Student: The target is a MaoC-like domain-containing protein from Actinomycetes: MTTSPRSQAASAPPPGPVVLDVTPDLVARWADVVDDHNPLHLDPQFAAGTPFGAPIAHGSLVFALACDAAQAAGAGDGTLAVRFTAPVPVGSRLVVGTGPDGAPDVRCGADQPVRVTLTRRSTS
The starting design is an 82-residue minibinder: GLKIPPFEEAFKDGRISYVYITEDKNTIKIDVDPEELSEEELEEYGKLANKILDAVAYADGEIELPINVMRNFYQKFKEELQ

Folding the sequences together gives this model.
Amino acid sequence: MTTSPRSQAASAPPPGPVVLDVTPDLVARWADVVDDHNPLHLDPQFAAGTPFGAPIAHGSLVFALACDAAQAAGAGDGTLAVRFTAPVPVGSRLVVGTGPDGAPDVRCGADQPVRVTLTRRSTS
Amino acid sequence: GLKIPPFEEAFKDGRISYVYITEDKNTIKIDVDPEELSEEELEEYGKLANKILDAVAYADGEIELPINVMRNFYQKFKEELQ
């Protein structure tokens, strides 16, 4: 009589962290989308000559991921103030979630590559 | 002042408010509602935001942007990933 192995609806789960592997292919696709092919993001030899030493993700990609998390937390008509505090090297894994106030929390290993302040639109 | 790309000149026709430095001199704020832009204008605004975000990242600064400023780019990005 235990024959309901899959009776639960495919509901939207509560917002949980989004895990993203920042592969070279993923960064190249973002470059095409935003039309920004700066070799810092795409060319290991070029990036080796910079203080970063290796290709890094676009700041706009990191920002867009934070915005997506804020939208999932119900803050889509607000603003994010962002300060970048560490690079996100190509080859890294990002974990993007939200903190207690709904502000995005972006992690890259032990680093928090961006500090984020959420300002919600005052509608009520 | 901050080294801001020539975005003000590209959008001075009244569709983008002036980019300004806050009193702490570390924050750029762009006061444009993405919902009031055509799709073509939003694309240009998103490309502008991309360039400013890179500049701010290198200059140890802060920028405040609408959450929806990159919506079309991010949607396209997600669709291409499947």
């Amino acid at each position: 009589m235990t024959t309901s192995p899959r009776s639960q609806a495919a509901s939207a789960p509560p917002p949980g962290p989004v895990v993203l592997d920042v592969t070279p292919d993923l960064v190249a696709r973002w470059a095409d989308v935003v039309d920004d092919h700066n070799p810092l993001h795409l060319d290991p030899q070029f990036a080796a000559g910079t203080p970063f030493g290796a290709p890094i993700a676009h700041g706009s990609l990191v920002f867009a991921l934070a915005c997506d998390a804020a939208q999932a937390a119900g803050a889509g008509d607000g603003t994010l103030a962002v300060r970048f505090t560490a690079p996100v090297p190509v080859g890294s894994r990002l974990v993007v979630g939200t903190g207690p106030d709904g502000a995005p929390d972006v992690r890259c290993g032990a680093d928090q590559p961006v500090r984020v302040t959420l300002t919600r639109r005052s509608t009520s | 002042g901050l080294k801001i790309p020539p975005f003000e000149e590209a959008f001075k026709d009244g569709r983008i408010s002036y980019v300004y430095i806050t009193e702490d001199k570390n924050t750029i704020k762009i006061d444009v509602d993405p919902e009031e832009l055509s799709e073509e204008e939003l694309e240009e605004y998103g490309k502008l935001a991309n360039k400013i975000l890179d500049a701010v990242a290198y200059a140890d600064g802060e920028i405040e942007l609408p959450i929806n400023v990159m919506r079309n780019f991010y949607q396209k990005f997600k669709e291409e990933l499947q």
How does it sit?

Tutor: Its second and third helices rest against target residues including W30, V34, F63 and F84, while its third strand pairs with the target's backbone at L80 and V82. All complexes here are modelled, so structures and binding outcomes are predictions rather than measurements.

Student: Take that as the baseline. Are the binder mutations D54→R and I63→V neutral for binding?

Tutor: No, they're predicted to be beneficial, and this candidate becomes the baseline. In the second helix, D54 puts a negative charge beside target D36; arginine forms a salt bridge there and touches target N38. Position 63 keeps its backbone bond to target V82, so charge reversal is the likelier cause, though it isn't isolated.

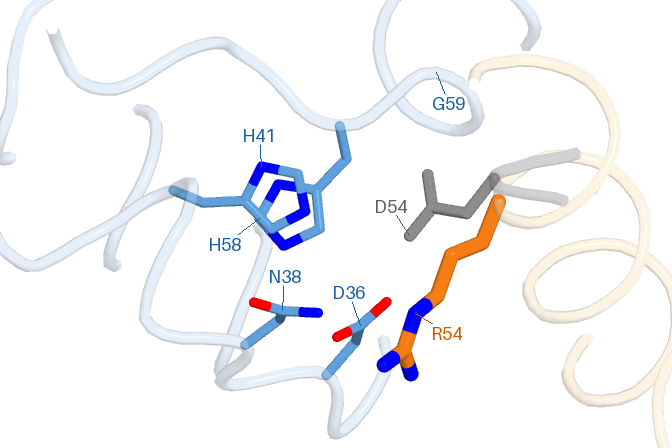
D54→R near target D36 and N38, with the old side chain gray, the new one orange and target residues blue. Throughout, dashed lines are the polar contacts of just the one model drawn; a bond that most other predictions lack is treated as absent in the text.

Student: What do N50→L, A57→V and V63→I do to the interaction?

Tutor: They loosen it in the model. Binder N50 hydrogen-bonds to target D36 and S60; leucine cannot, and keeps only the contact with target V34. That may explain the loss, since the other two positions retain their partners.

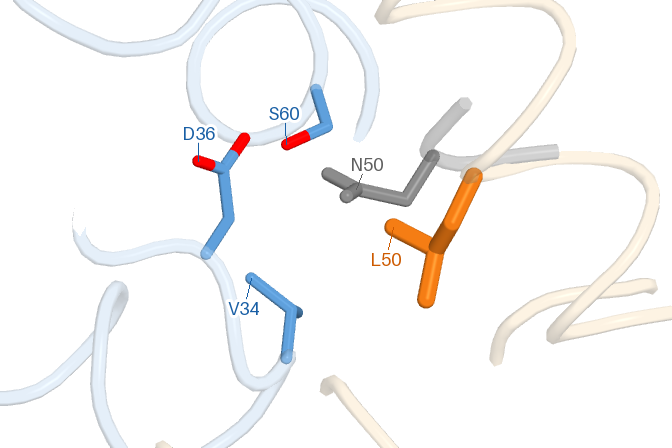
N50→L beside target V34, D36 and S60.

Student: Does the candidate with G61→P and F73→I outperform the baseline?

Tutor: No, it's predicted to underperform badly. In the third helix, F73 covers target V33 and V34, whereas isoleucine meets target W30 instead. Position 61 only grazes the target either way, but proline could strain that loop.

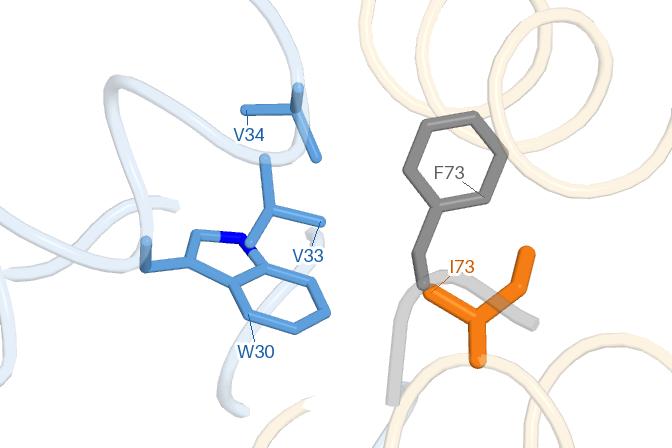
F73→I with target W30, V33 and V34.

Student: Is combining E35→D, E43→L and E64→Q neutral?

Tutor: No, it's computed to help, and all three join the baseline. Binder position 35 makes no lasting contact, L43 now brushes target V33, and position 64 still rests on target A81. Shedding negative charge may suit this acidic site, but no single mutation can take the credit.

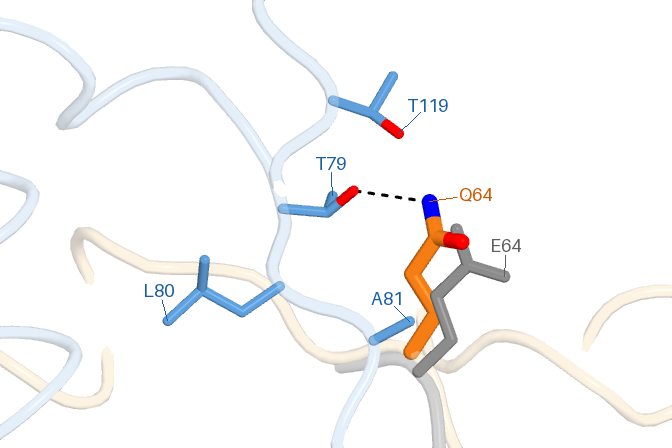
E64→Q near target T79, A81 and T119.

Student: Tell me what R54→N and L65→M do to the interaction.

Tutor: They're expected to loosen it. Asparagine hydrogen-bonds to target D36 and the backbone of target G59 and S60, which may not repay the lost salt bridge. Methionine preserves leucine's contacts with target F63 and L80.

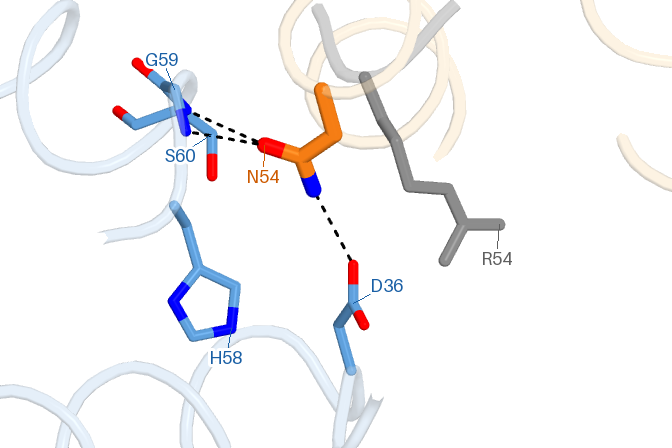
R54→N among target D36, G59 and S60.

Student: Does N50→S with Q64→K beat the baseline?

Tutor: No, predicted binding is far weaker. The shorter serine still bonds to target S60 but no longer to D36. Lysine stays against target A81 while adding positive charge; either change could contribute.

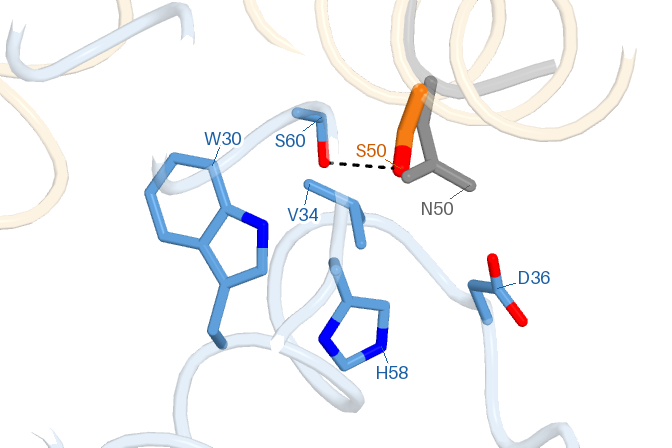
N50→S beside target V34, D36 and S60.

Student: Are N50→H and G61→E neutral as far as binding goes?

Tutor: Yes, about neutral in the prediction, so the baseline stays. Histidine keeps asparagine's hydrogen bonds to target D36 and S60 and also touches target H58, suggesting that a larger polar group fits. Binder position 61 remains at the fringe.

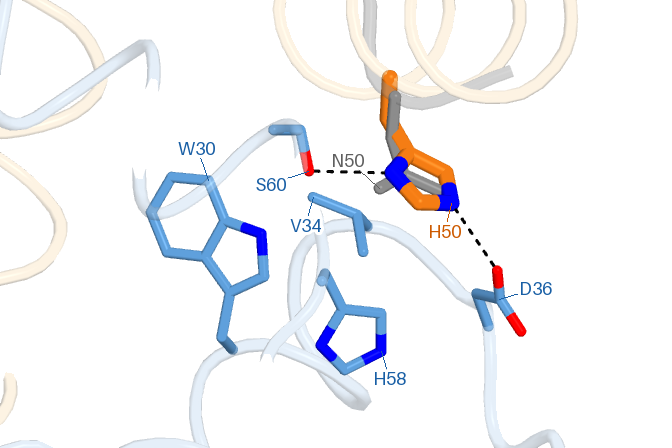
N50→H with target D36, H58 and S60.

Student: How do Q64→K and N68→K affect the interaction?

Tutor: They loosen it sharply in the model. The contact with target A81 and the backbone bond to target G76 both survive, although binder M70 loses touch with target W30 and S60. Contacts at the mutated positions don't explain the drop.

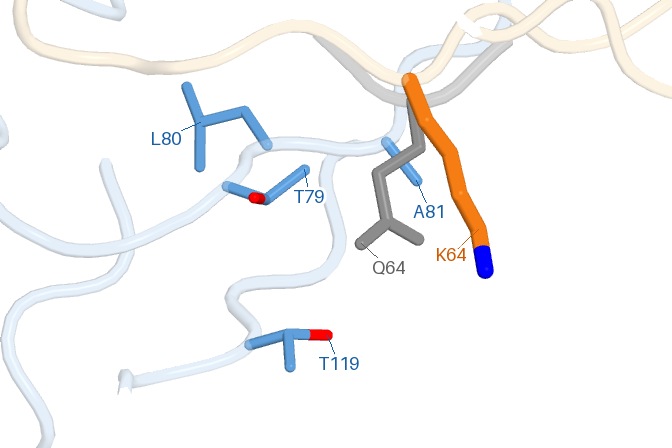
Q64→K near target T79, A81 and T119.

Student: Does the K47→W and Y74→I candidate outperform the baseline?

Tutor: No, it's computed to fall far short. Binder K47 lies against target V34 and D35, while tryptophan finds no stable partner. Binder Y74 spans target W30, A64, L65 and D68; isoleucine reaches only target C67 and D68. Both helices seem to lose useful packing.

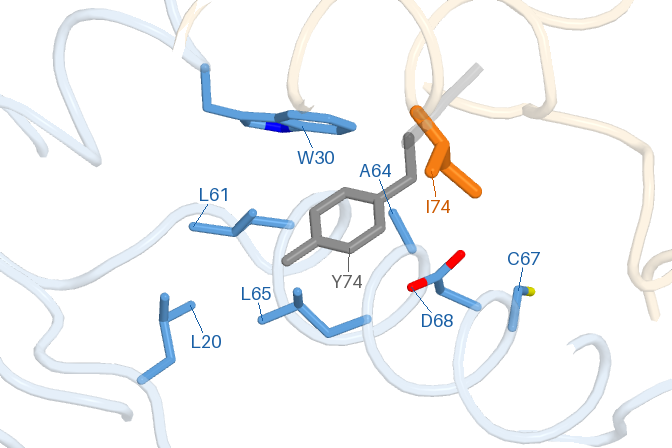
Y74→I among target W30, A64, L65, C67 and D68.

Student: Is R54→F with Q64→M a neutral change?

Tutor: No, it's predicted to be detrimental. Phenylalanine gives up the salt bridge to target D36 and merely skims target N38, L40 and H41. Methionine touches target T79 as well as A81, but the lost charge pair may matter more.

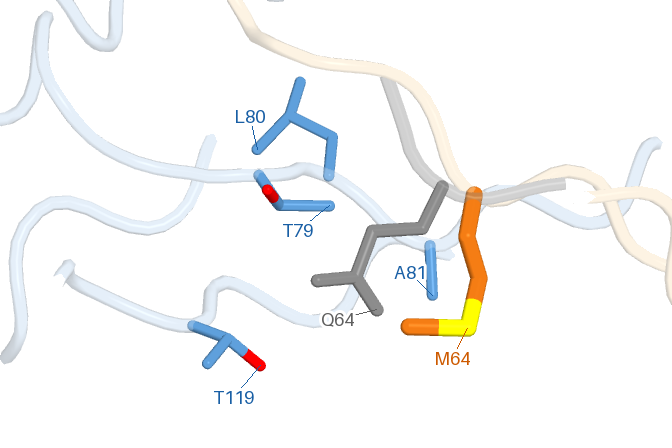
Q64→M beside target T79 and A81.

Student: Say what R71→Y and F73→Q do to the interaction.

Tutor: They're expected to loosen it greatly. Binder R71 forms a salt bridge with target D68, whereas tyrosine only grazes target Q71. Glutamine keeps the contact with target V33 but loses W30 and V34. The third helix plausibly suffers from losing both charge pairing and hydrophobic cover.

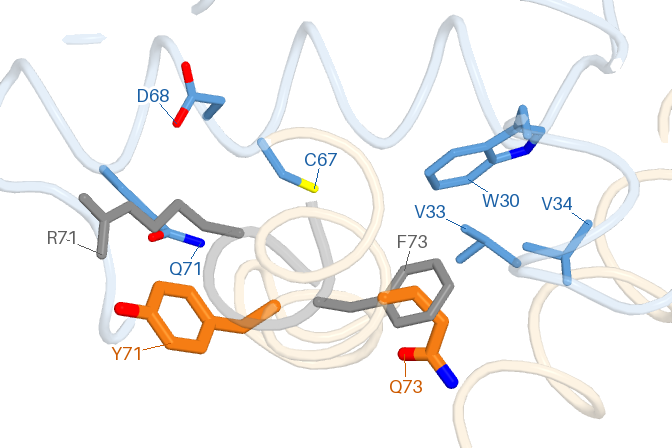
F73→Q and R71→Y with target W30, V33, V34, D68 and Q71.

Student: Does A57→Y with N68→Y bind better than the baseline?

Tutor: No, much worse by prediction. Like alanine, Y57 meets target F84, but its bulk may be hard to accommodate. Y68 loses the backbone bond to target G76, and nearby binder R71 loses some packing.

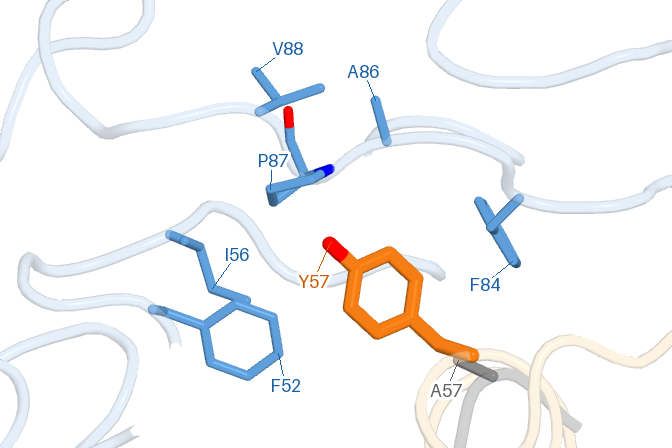
A57→Y near target F52, F84 and P87.

Student: Are N50→S, L53→I and L65→M neutral together?

Tutor: No, they're computed to be very harmful. Serine again lacks the hydrogen bond to target D36. Positions 53 and 65 keep their partners, including target F63, and I53 adds target G59, though isoleucine's branching may suit the helix less. Their effects can't be separated.

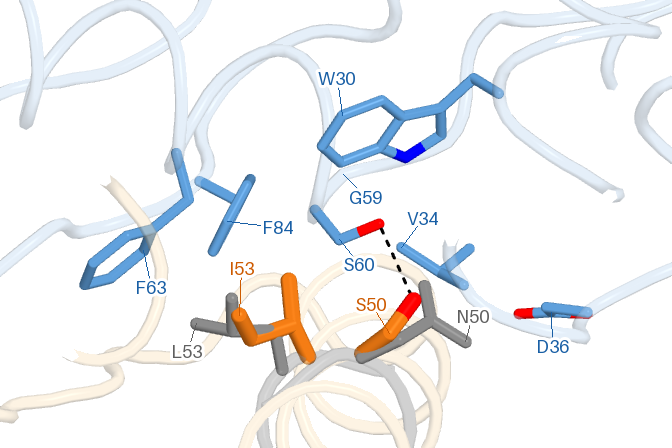
L53→I and N50→S among target D36, S60, F63 and F84.

Student: What happens to the interaction with V56→L and L81→K?

Tutor: It loosens markedly in the model. Binder L56 reaches target V82 in addition to F84, which might mean crowding. Binder L81 leans on target R29, while lysine hardly meets it, perhaps because the positive charges repel.

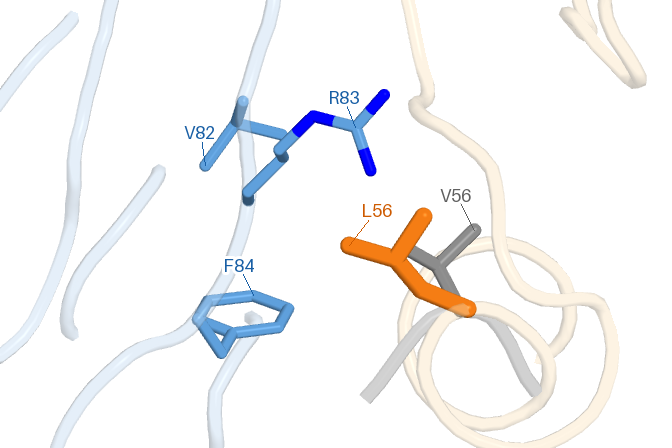
V56→L beside target V82, R83 and F84.

Student: Does the candidate with L53→N and F77→V outperform the baseline?

Tutor: No, it's predicted to underperform by a wide margin. Polar asparagine loses leucine's contact with target F63. Valine still touches target W30 and V33 but no longer reaches L26 or R29. Both probably leave nonpolar surface poorly covered.

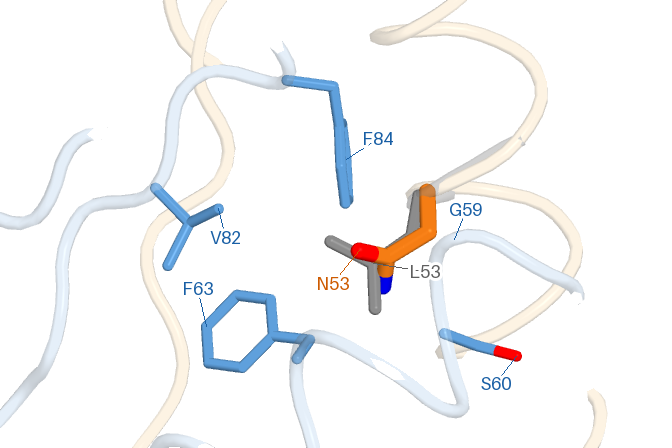
L53→N with target S60, F63 and F84.

Student: Is the combination of N50→S, Q64→K and N68→K neutral?

Tutor: No, it's expected to be strongly detrimental. Binder K68 gains a salt bridge to target D77, and K64 adds contact with target T79, but serine bonds to neither target D36 nor S60. A new salt bridge doesn't guarantee a better candidate.

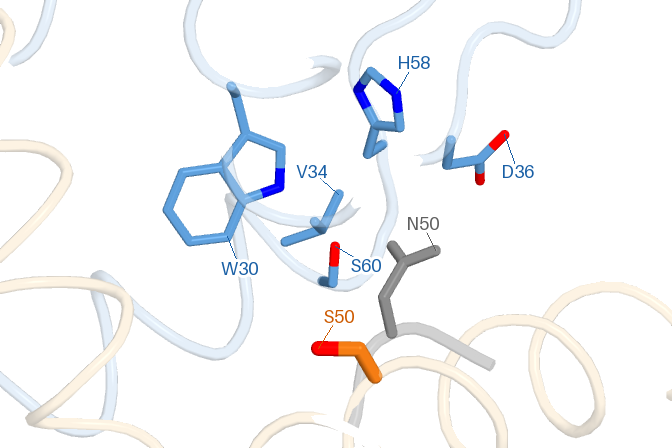
N50→S near target V34, D36 and S60.

Student: Which design comes out best?

Tutor: The one carrying E35→D, E43→L, D54→R, I63→V and E64→Q. It's predicted to bind far better than the start, with a confidently modelled interface: GLKIPPFEEAFKDGRISYVYITEDKNTIKIDVDPDELSEEELLEYGKLANKILRAVAYADGEVQLPINVMRNFYQKFKEELQ

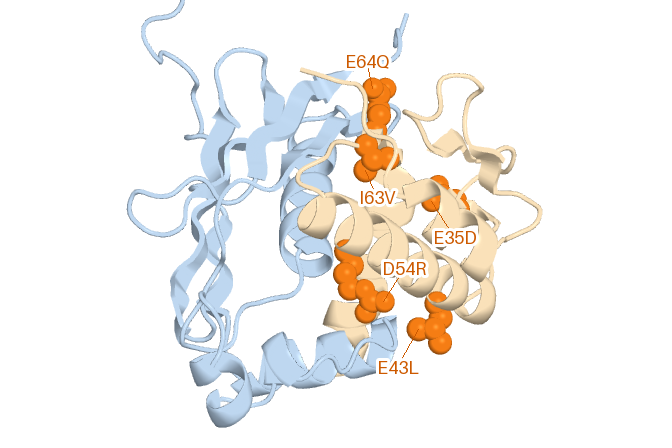
The final complex, with the target pale blue, the binder pale orange and side chains that differ from the start as orange spheres.

Student: So what does this target want from a binder?

Tutor: The mutations come in groups, so each position's role is an inference. The predictions favor arginine at binder position 54, facing target D36, and asparagine or histidine at 50, bonding to target D36 and S60. They favor leucine at 53 against target F63 and F84, with small side chains at 56 and 57.

On the binder's third helix, they favor aromatics at 73, 74 and 77 around target W30, arginine at 71 for target D68, and leucine at 81 beside target R29. Between the helices, the binder's strand keeps its backbone pairing with target L80 and V82, with uncharged glutamine at 64.

They argue against serine or leucine at binder position 50, lysine at 64, giving up the salt bridges to target D36 and D68, and shrinking the aromatics that surround target W30.